# Mutating a minibinder against a CT398-like coiled coil hairpin protein

The target was a CT398-like coiled coil hairpin domain-containing protein from Chloroflexota.

Target sequence: MSQISILYRLQQIDSQLDNTRSSLINIEKALSDTSLVHTAQEEFTEAETVYQKEAKQLRDIENKVSDVRVKIEQSESSLYSGKIHNPKEMQDLQNEIASLKRTIGSLEDREFEVMMVVEQAEATLKNLKNALTEVEGKQIEQQAVLSGERTKLLTQIERLEAERKATAQPVPSTDLALYEQLRNTRKGVAVAKITSRACGACGAMLSAALIQSSQSPGQAIRCPSCGRILYPG

Starting binder sequence: SAELEAMRAFTMSEIAAYEKMLRFTDFLMRMRRAEAEANPGASEEEREKFREEMARLEEQKKGLEKGLEELQEELRELYAL

Backbone model:
């Protein structure tokens, strides 16, 4: 192979490496993205907090209802015991029982309302738990696919790096340094194939003398417009 | 006697439980009616589901009313002894 054709092959390898490494970066970025799971976890945690608050409120009102019920039972037992003979005392106890029954009725109406709120909060919590489980499962499946692709890209990089090392071995260090400088400054294209009497990278027309010189062994001819190394084919 | 007083207390406790269940049944019926009124564009399937639920709650209410009447009669008999 001519020295210029070796550099052209090296550029083909380096372009493949650049593409493969770019794909690897994108896959690693996708593997690290857990935002959907994090959002679903936050929603579930908030729903859990709301449920616990409402459940506590229900327990508190249940306790108040129980306390008033005990008072009603004690007062009714006293009224029906037969031990109260004073008409005024009997009437006062009857009035107290009626008042307590109004109180427990109001408390139980409130209890019923809170029971419905707790039921709704529990349903919401169950739905968000199911949603979190689904998102977690989808992330696991996606990460398995992406991990397989990552392995393929790493294997491809290893193969290309070995081929690059072998291809670059016969290239003098000064030629390799020029090549690498041009790749860095010319958007990854250091060697331009001559196409239709023009530089294949920048499009500048080339003289017949310049094209003929590029075919001669022993000297790398550069595009007078962009400075890339010209490869005749 | 102690046994009779215990029977009276138990029966009064059962009456209170039935009264609470009746109030809860009424509360559910009111809530379901309010929900139905808030959705005048309900599908036929949704309207059928509502009718079935209201019929179930109405039957439950009648059963509780009958049970409460029987408990109140039992309590009256316990105080006649």
């Amino acid at each position: 192979m001519s020295q210029i054709s070796i550099l052209y092959r090296l550029q083909q390898i380096d372009s493949q490496l650049d593409n493969t490494r770019s794909s690897l970066i994108n896959i690693e970025k996708a593997l690290s993205d857990t935002s959907l799971v994090h959002t679903a976890q936050e929603e579930f945690t908030e729903a859990e907090t709301v449920y616990q608050k409402e459940a506590k409120q229900l327990r508190d009102i249940e306790n108040k209802v129980s306390d008033v019920r005990v008072k009603i039972e004690q007062s009714e037992s006293s009224l029906y015991s037969g031990k109260i003979h004073n008409p005024k005392e009997m009437q006062d106890l009857q009035n107290e029982i009626a008042s307590l029954k109004r109180t427990i009725g109001s408390l139980e109406d409130r209890e019923f309302e809170v029971m419905m709120v707790v039921e709704q909060a529990e349903a919401t919590l169950k739905n968000l738990k199911n949603a979190l489980t689904e998102v977690e499962g989808k992330q696991i499946e996606q990460q398995a696919v992406l991990s397989g692709e990552r392995t393929k890209l790493l294997t491809q990089i290893e193969r290309l790096e070995a081929e690059r090392k072998a291809t670059a071995q016969p290239v003098p260090s000064t030629d390799l340094a020029l090549y690498e400088q041009l790749r860095n400054t010319r958007k990854g294209v250091a060697v331009a194939k001559i196409t239709s009497r023009a530089c294949g990278a920048c499009g500048a027309m080339l003289s017949a003398a310049l094209i003929q010189s590029s075919q001669s062994p022993g000297q790398a001819i550069r595009c007078p417009s962009c400075g890339r190394i010209l490869y005749p084919g | 006697s102690a046994e009779l007083e215990a029977m009276r207390a138990f029966t009064m406790s059962e009456i209170a439980a039935y009264e609470k269940m009746l109030r809860f049944t009424d509360f559910l019926m009111r809530m379901r009616r309010a929900e139905a009124e808030a959705n005048p564009g309900a599908s036929e399937e949704e309207r059928e589901k509502f009718r079935e639920e209201m019929a179930r709650l109405e039957e439950q209410k009648k059963g509780l009313e009958k049970g409460l009447e029987e408990l109140q009669e039992e309590l009256r008999e316990l105080y006649a002894l």

All structures and outcomes here came from computational prediction, and none was measured in an experiment.

## Met12 to Arg and Phe24 to Lys

With Met12 to Arg and Phe24 to Lys in the binder's first helix, predicted binding improved over the starting sequence. Met12 had rested against target Tyr80; arginine kept that contact and added salt bridges to target Glu73 and Glu76. Phe24 had touched target Phe112, Met115 and Met116, whereas lysine reached only Phe112, and binder Met31 also lost Met116.

Pairing a positive charge with two glutamates may have outweighed the lost packing, although neither mutation was tested alone. Both were carried forward into the parent sequence, the best design so far.

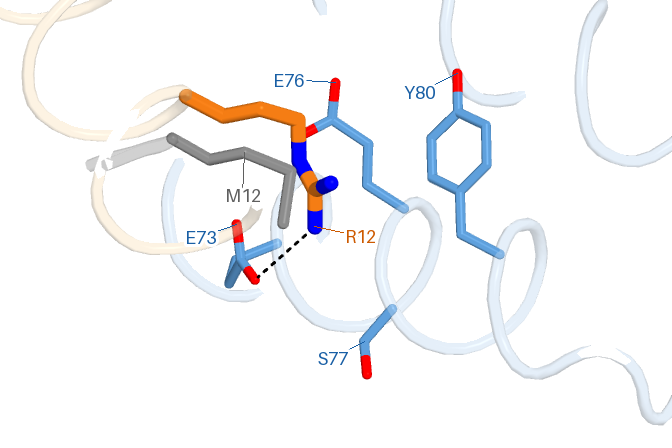
Met12 to Arg near target Glu73, Glu76 and Tyr80, with the old side chain in gray, the new one in orange and target residues in blue. The close-ups each come from a single predicted structure, whose polar contacts are dashed; only those that persist from model to model count as bonds in the text.

## Arg23 to Leu and Phe27 to Tyr

Predicted binding by the mutant with Arg23 to Leu and Phe27 to Tyr fell far behind that of the parent sequence. Arg23 had paired with target Glu108 and touched Phe112, while Phe27 had lain against target Phe112, Glu113 and Met116. The mutant could not be placed reliably on the target and was dropped. Losing a salt bridge or adding a hydroxyl at a largely nonpolar contact could each have been costly.

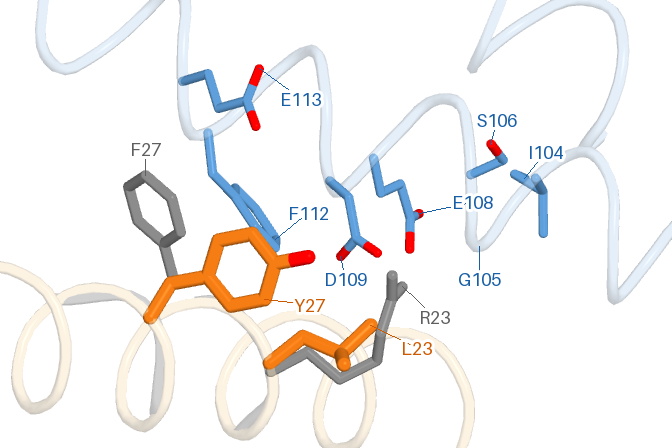
Arg23 to Leu and Phe27 to Tyr, overlaid on the parent's pose near target Glu108, Phe112 and Glu113.

## Lys20 to Arg

When Lys20 to Arg was made alone, predicted affinity climbed. Lysine had packed against target Glu108 and Phe112 and formed a salt bridge with Glu111. Arginine retained these contacts and also bridged to Glu108, plausibly because its broad guanidinium group can engage two carboxylates. It lay near the like charge of target Arg69, and two packing contacts disappeared: binder Arg12 with target Tyr80, and binder Leu28 with target Met116. Arg20 was kept.

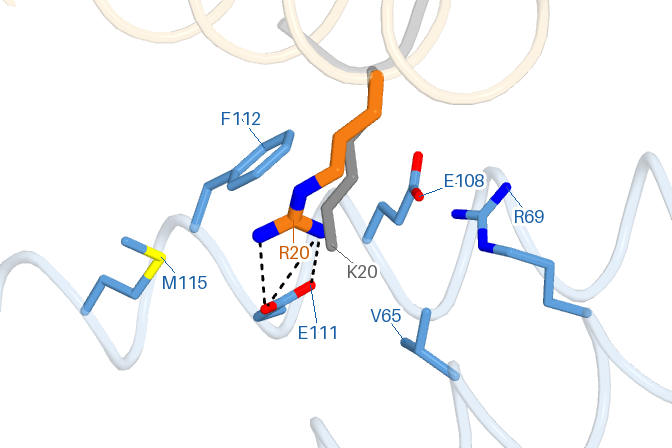
Lys20 to Arg among target Arg69, Glu108, Glu111 and Phe112.

## Arg12 to Leu and Phe27 to Tyr

With Arg12 to Leu and Phe27 to Tyr, computed binding went down sharply. Leucine could not replace the salt bridge from Arg12 to target Glu76, and tyrosine again altered the ring facing target Phe112, Glu113 and Met116. No dependable pose emerged to show which mattered more, and neither was retained.

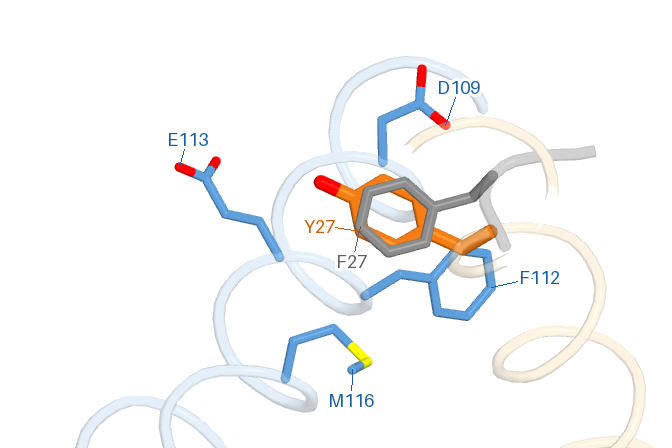
Phe27 to Tyr beside target Phe112, Glu113 and Met116.

## Arg20 to His and Lys24 to Phe

After Arg20 to His and Lys24 to Phe, predicted binding deteriorated greatly. Arg20 had bridged target Glu108 and Glu111, and both original side chains had touched target Phe112. The mutant's placement was uncertain. Because the starting binder had accommodated Phe24, suspicion fell more on histidine, which is shorter than arginine and usually uncharged. The parent sequence stood.

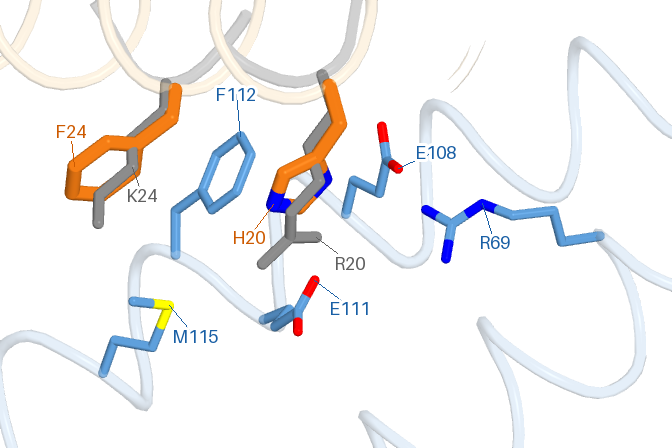
Arg20 to His and Lys24 to Phe near target Glu108, Glu111, Phe112 and Met115.

## Arg23 to Tyr and Leu28 to Ile

The mutant carrying Arg23 to Tyr and Leu28 to Ile trailed the parent sequence by a wide margin in predicted binding. Arg23 had touched target Gly105 and paired with Glu108, while Leu28 had only grazed target Met116. The binder now sat differently: Tyr23 lay against target Met115 and Met116 and hydrogen-bonded to Glu119, and Ile28 met target Glu62. These new contacts apparently did not make up for the old arrangement, and the pair was discarded.

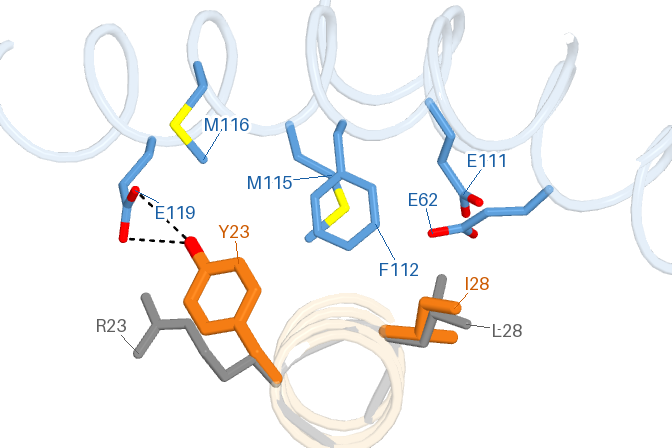
Arg23 to Tyr and Leu28 to Ile, with the old binder overlaid on the new pose near target Glu62, Met115, Met116 and Glu119.

## Met31 to Tyr and Ala42 to Gly

When Met31 to Tyr and Ala42 to Gly were introduced, expected affinity rose. Met31 had lacked a steady contact, but tyrosine reached target Met116. Binder position 42, in a loop, had no steady target contact before or after. Meanwhile, binder Arg12 lost its bridge to target Glu76, and binder Arg23 lost contact with target Gly105.

Aromatic rings pack well against methionine, which offered one explanation, although an effect of the more flexible loop could not be excluded. Both mutations joined the parent sequence.

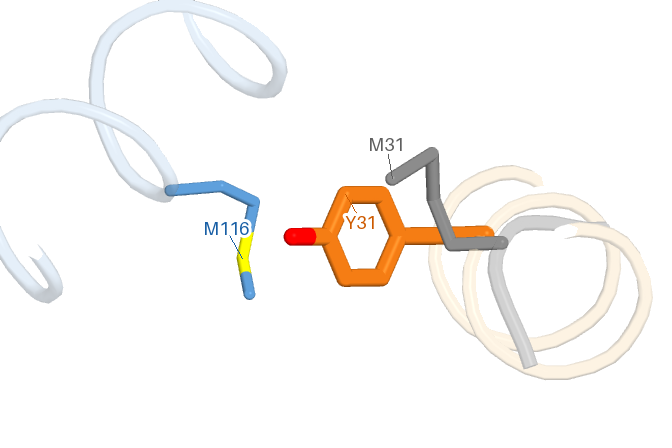
Met31 to Tyr beside target Met116.

## Arg23 to Gln and Phe27 to Tyr

Modelled binding went down steeply with Arg23 to Gln and Phe27 to Tyr. Glutamine is polar but lacks the charge that had paired Arg23 with target Glu108. Tyr27 could equally have been responsible: like the earlier mutants containing it, this one had no trustworthy pose. It was set aside.

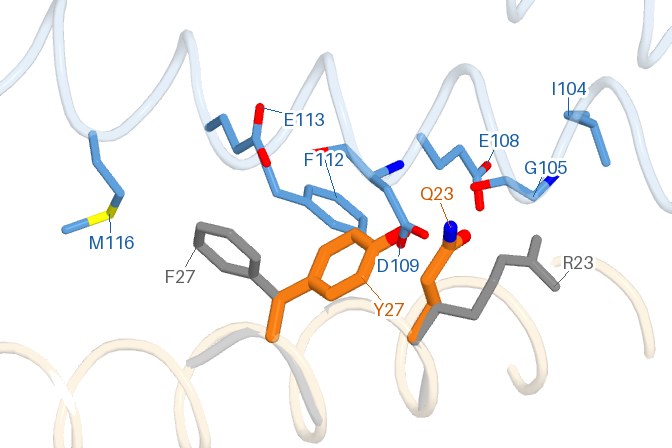
Arg23 to Gln and Phe27 to Tyr, overlaid on the parent's pose near target Glu108, Phe112 and Met116.

## Arg20 to Lys and Arg23 to Tyr

With Arg20 to Lys and Arg23 to Tyr, predicted binding worsened severely. Both arginines had formed salt bridges with target Glu108, and the mutant's contacts could not be assigned. Earlier parent sequences had accommodated Lys20, so replacing Arg23, or weakening both links together, seemed the likelier cause. Neither mutation was kept.

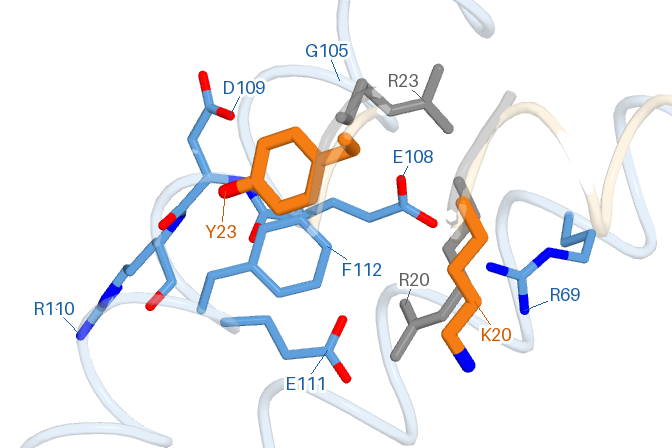
Arg20 to Lys and Arg23 to Tyr, overlaid on the parent's pose near target Glu108, Glu111 and Phe112.

## Arg12 to Asn and Phe27 to Leu

Computed binding by the mutant with Arg12 to Asn and Phe27 to Leu lagged far behind that of the parent sequence. Arg12 had paired with target Glu73 and leaned on Glu76, a role that short, neutral asparagine seemed unlikely to fill. Leucine stayed hydrophobic but offered no flat ring to target Phe112. Without a reliable pose, both explanations remained inferences, and the mutant was dropped.

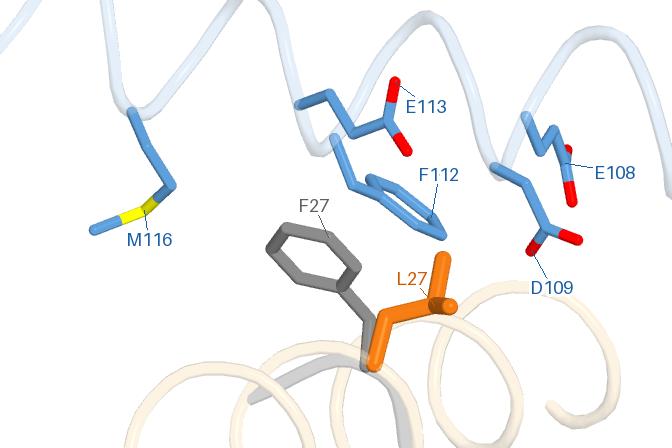
Phe27 to Leu, overlaid on the parent's pose near target Phe112, Glu113 and Met116.

## Glu5 to Leu and Arg12 to Glu

When Glu5 to Leu and Arg12 to Glu were made, predicted affinity plunged. Glu5 had merely brushed target Ser77, whereas Arg12 had engaged target Glu73 and Glu76. A negative charge facing those glutamates would probably be repelled, though no clear pose showed this. The parent sequence was unchanged.

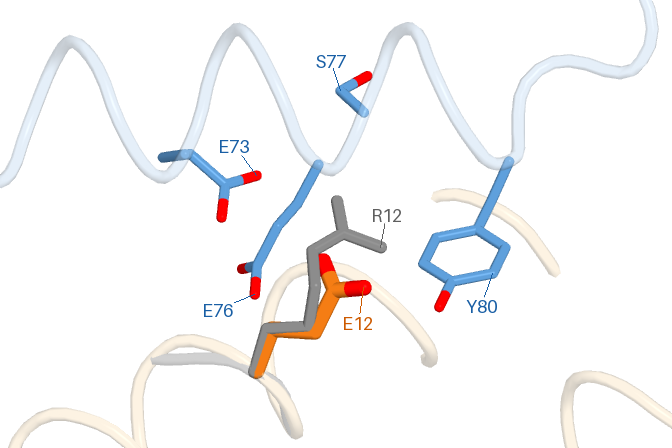
Arg12 to Glu, overlaid on the parent's pose near target Glu73 and Glu76.

## Phe27 to Ile and Tyr31 to Trp

With Phe27 to Ile and Tyr31 to Trp, expected binding went far down. Both original rings had packed against target Met116, and the mutant had no well-defined placement. Branched isoleucine may have covered too little of this surface, or tryptophan may have been too bulky. Both were discarded.

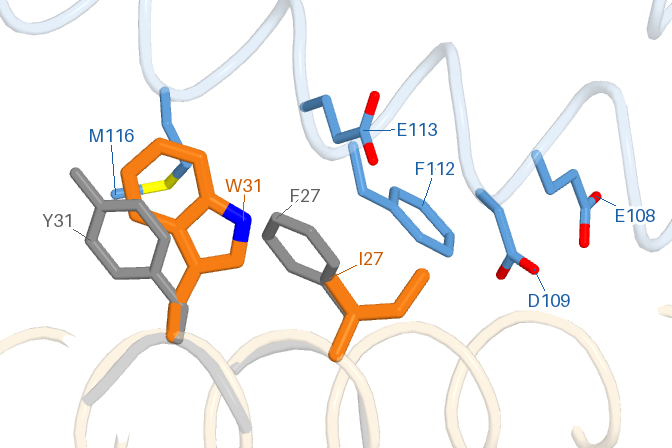
Phe27 to Ile and Tyr31 to Trp, overlaid on the parent's pose near target Phe112, Glu113 and Met116.

## Arg8 to Gln and Arg32 to Tyr

After Arg8 to Gln and Arg32 to Tyr, predicted binding improved over the parent sequence. Arg8 had made no steady contact, and Arg32 had only skimmed target Met116. Neither replacement engaged the target consistently, so their own contacts did not explain the gain. Binder Arg12 did recover its bridge to target Glu76, perhaps an indirect effect. Both mutations were carried forward.

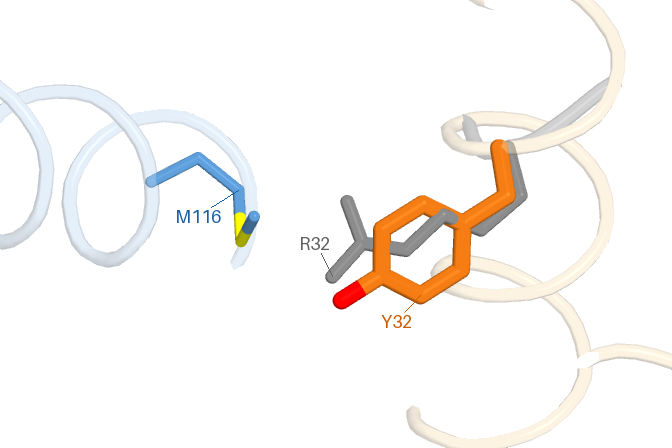
Arg32 to Tyr, shown with target Met116.

## Arg12 to Lys and Tyr31 to Phe

Modelled binding by the mutant with Arg12 to Lys and Tyr31 to Phe fell far short of that of the parent sequence. Arg12 had bridged target Glu73 and Glu76, while Tyr31 had touched target Met116 and by now also hydrogen-bonded to Gln120. Lysine has fewer hydrogen-bond donors than arginine, and phenylalanine lacks the hydroxyl, so preserving charge and aromaticity was apparently not enough. The mutant gave no reliable pose and was not kept.

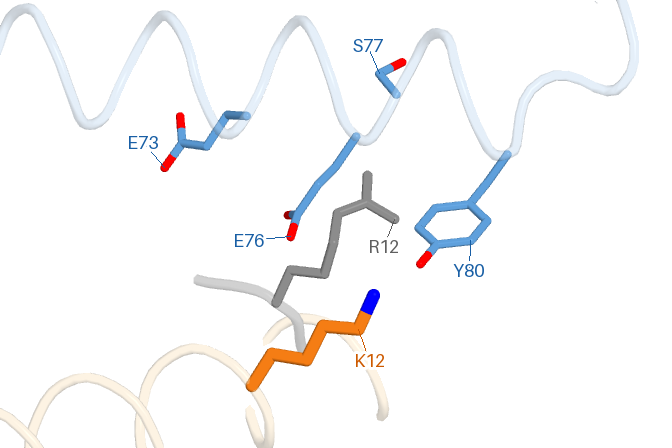
Arg12 to Lys near target Glu73, Glu76 and Tyr80.

## Arg20 to Lys

When Arg20 to Lys was made alone, predicted affinity was essentially preserved. Lysine kept the packing against target Glu108 and Phe112 and the bridge to Glu111. It lost the bridge to Glu108 but avoided the close approach to target Arg69, which binder Ala16 now touched. These changes may have balanced, suggesting that arginine's earlier advantage depended on the surrounding sequence. The parent sequence retained Arg20.

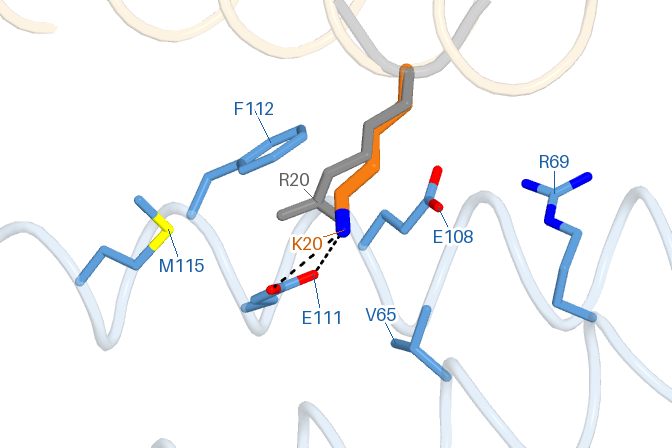
Arg20 to Lys among target Arg69, Glu108, Glu111 and Phe112.

## Ala9 to Val and Leu28 to Ala

With Ala9 to Val and Leu28 to Ala, computed binding went down. Val9 packed against target Glu73, which alanine had scarcely reached. Leu28 had been back in contact with target Met116, and Ala28 lost that contact. Elsewhere, binder Arg12 gained a hydrogen bond to target Ser77, and binder Arg30 a salt bridge to target Asp109. The lost hydrophobic packing may have outweighed these additions, or valine may have suited its acidic neighbor poorly. Neither mutation was retained.

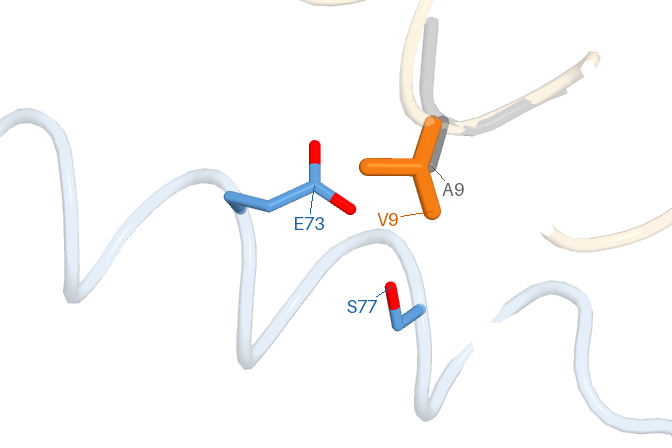
Ala9 to Val near target Glu73 and Ser77.

## The final design and the target's preferences

The best design combined Arg8 to Gln, Met12 to Arg, Lys20 to Arg, Phe24 to Lys, Met31 to Tyr, Arg32 to Tyr and Ala42 to Gly. It was predicted to bind far better than the starting binder, with a confidently modelled interface.

Final binder sequence: SAELEAMQAFTRSEIAAYERMLRKTDFLMRYYRAEAEANPGGSEEEREKFREEMARLEEQKKGLEKGLEELQEELRELYAL

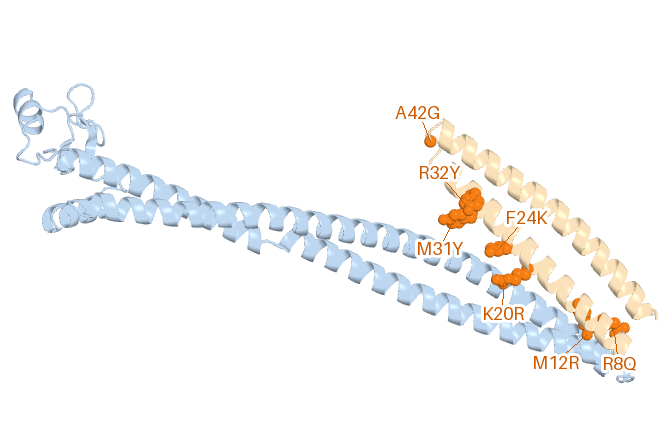
The final complex, with the target in pale blue, the binder in pale orange and side chains that differ from the start as orange spheres.

The predictions favored long, positive side chains along the binder's first helix, facing the target's glutamates. Binder Arg12 paired with Glu73 and Glu76, Arg20 with Glu108 and Glu111, and Arg23 with Glu108. Lysine served about equally well at position 20 in the final sequence.

They also favored covering the target's Phe112 and Met116. Binder Phe27 touched both, Arg20 and Lys24 lay against Phe112, and Leu28 and Tyr31 met Met116, with the tyrosine also hydrogen-bonding to target Gln120. From the binder's second helix, Tyr79 packed against target Tyr80.

The predictions argued against replacing binder Arg12, Arg23, Phe27 or Tyr31, and against histidine at position 20 or alanine at position 28. Each of those changes came with a second mutation, so its individual cost remained uncertain. The best-supported pattern was arginine opposite the target's acidic patches, with aromatic rings and a leucine over its hydrophobic one.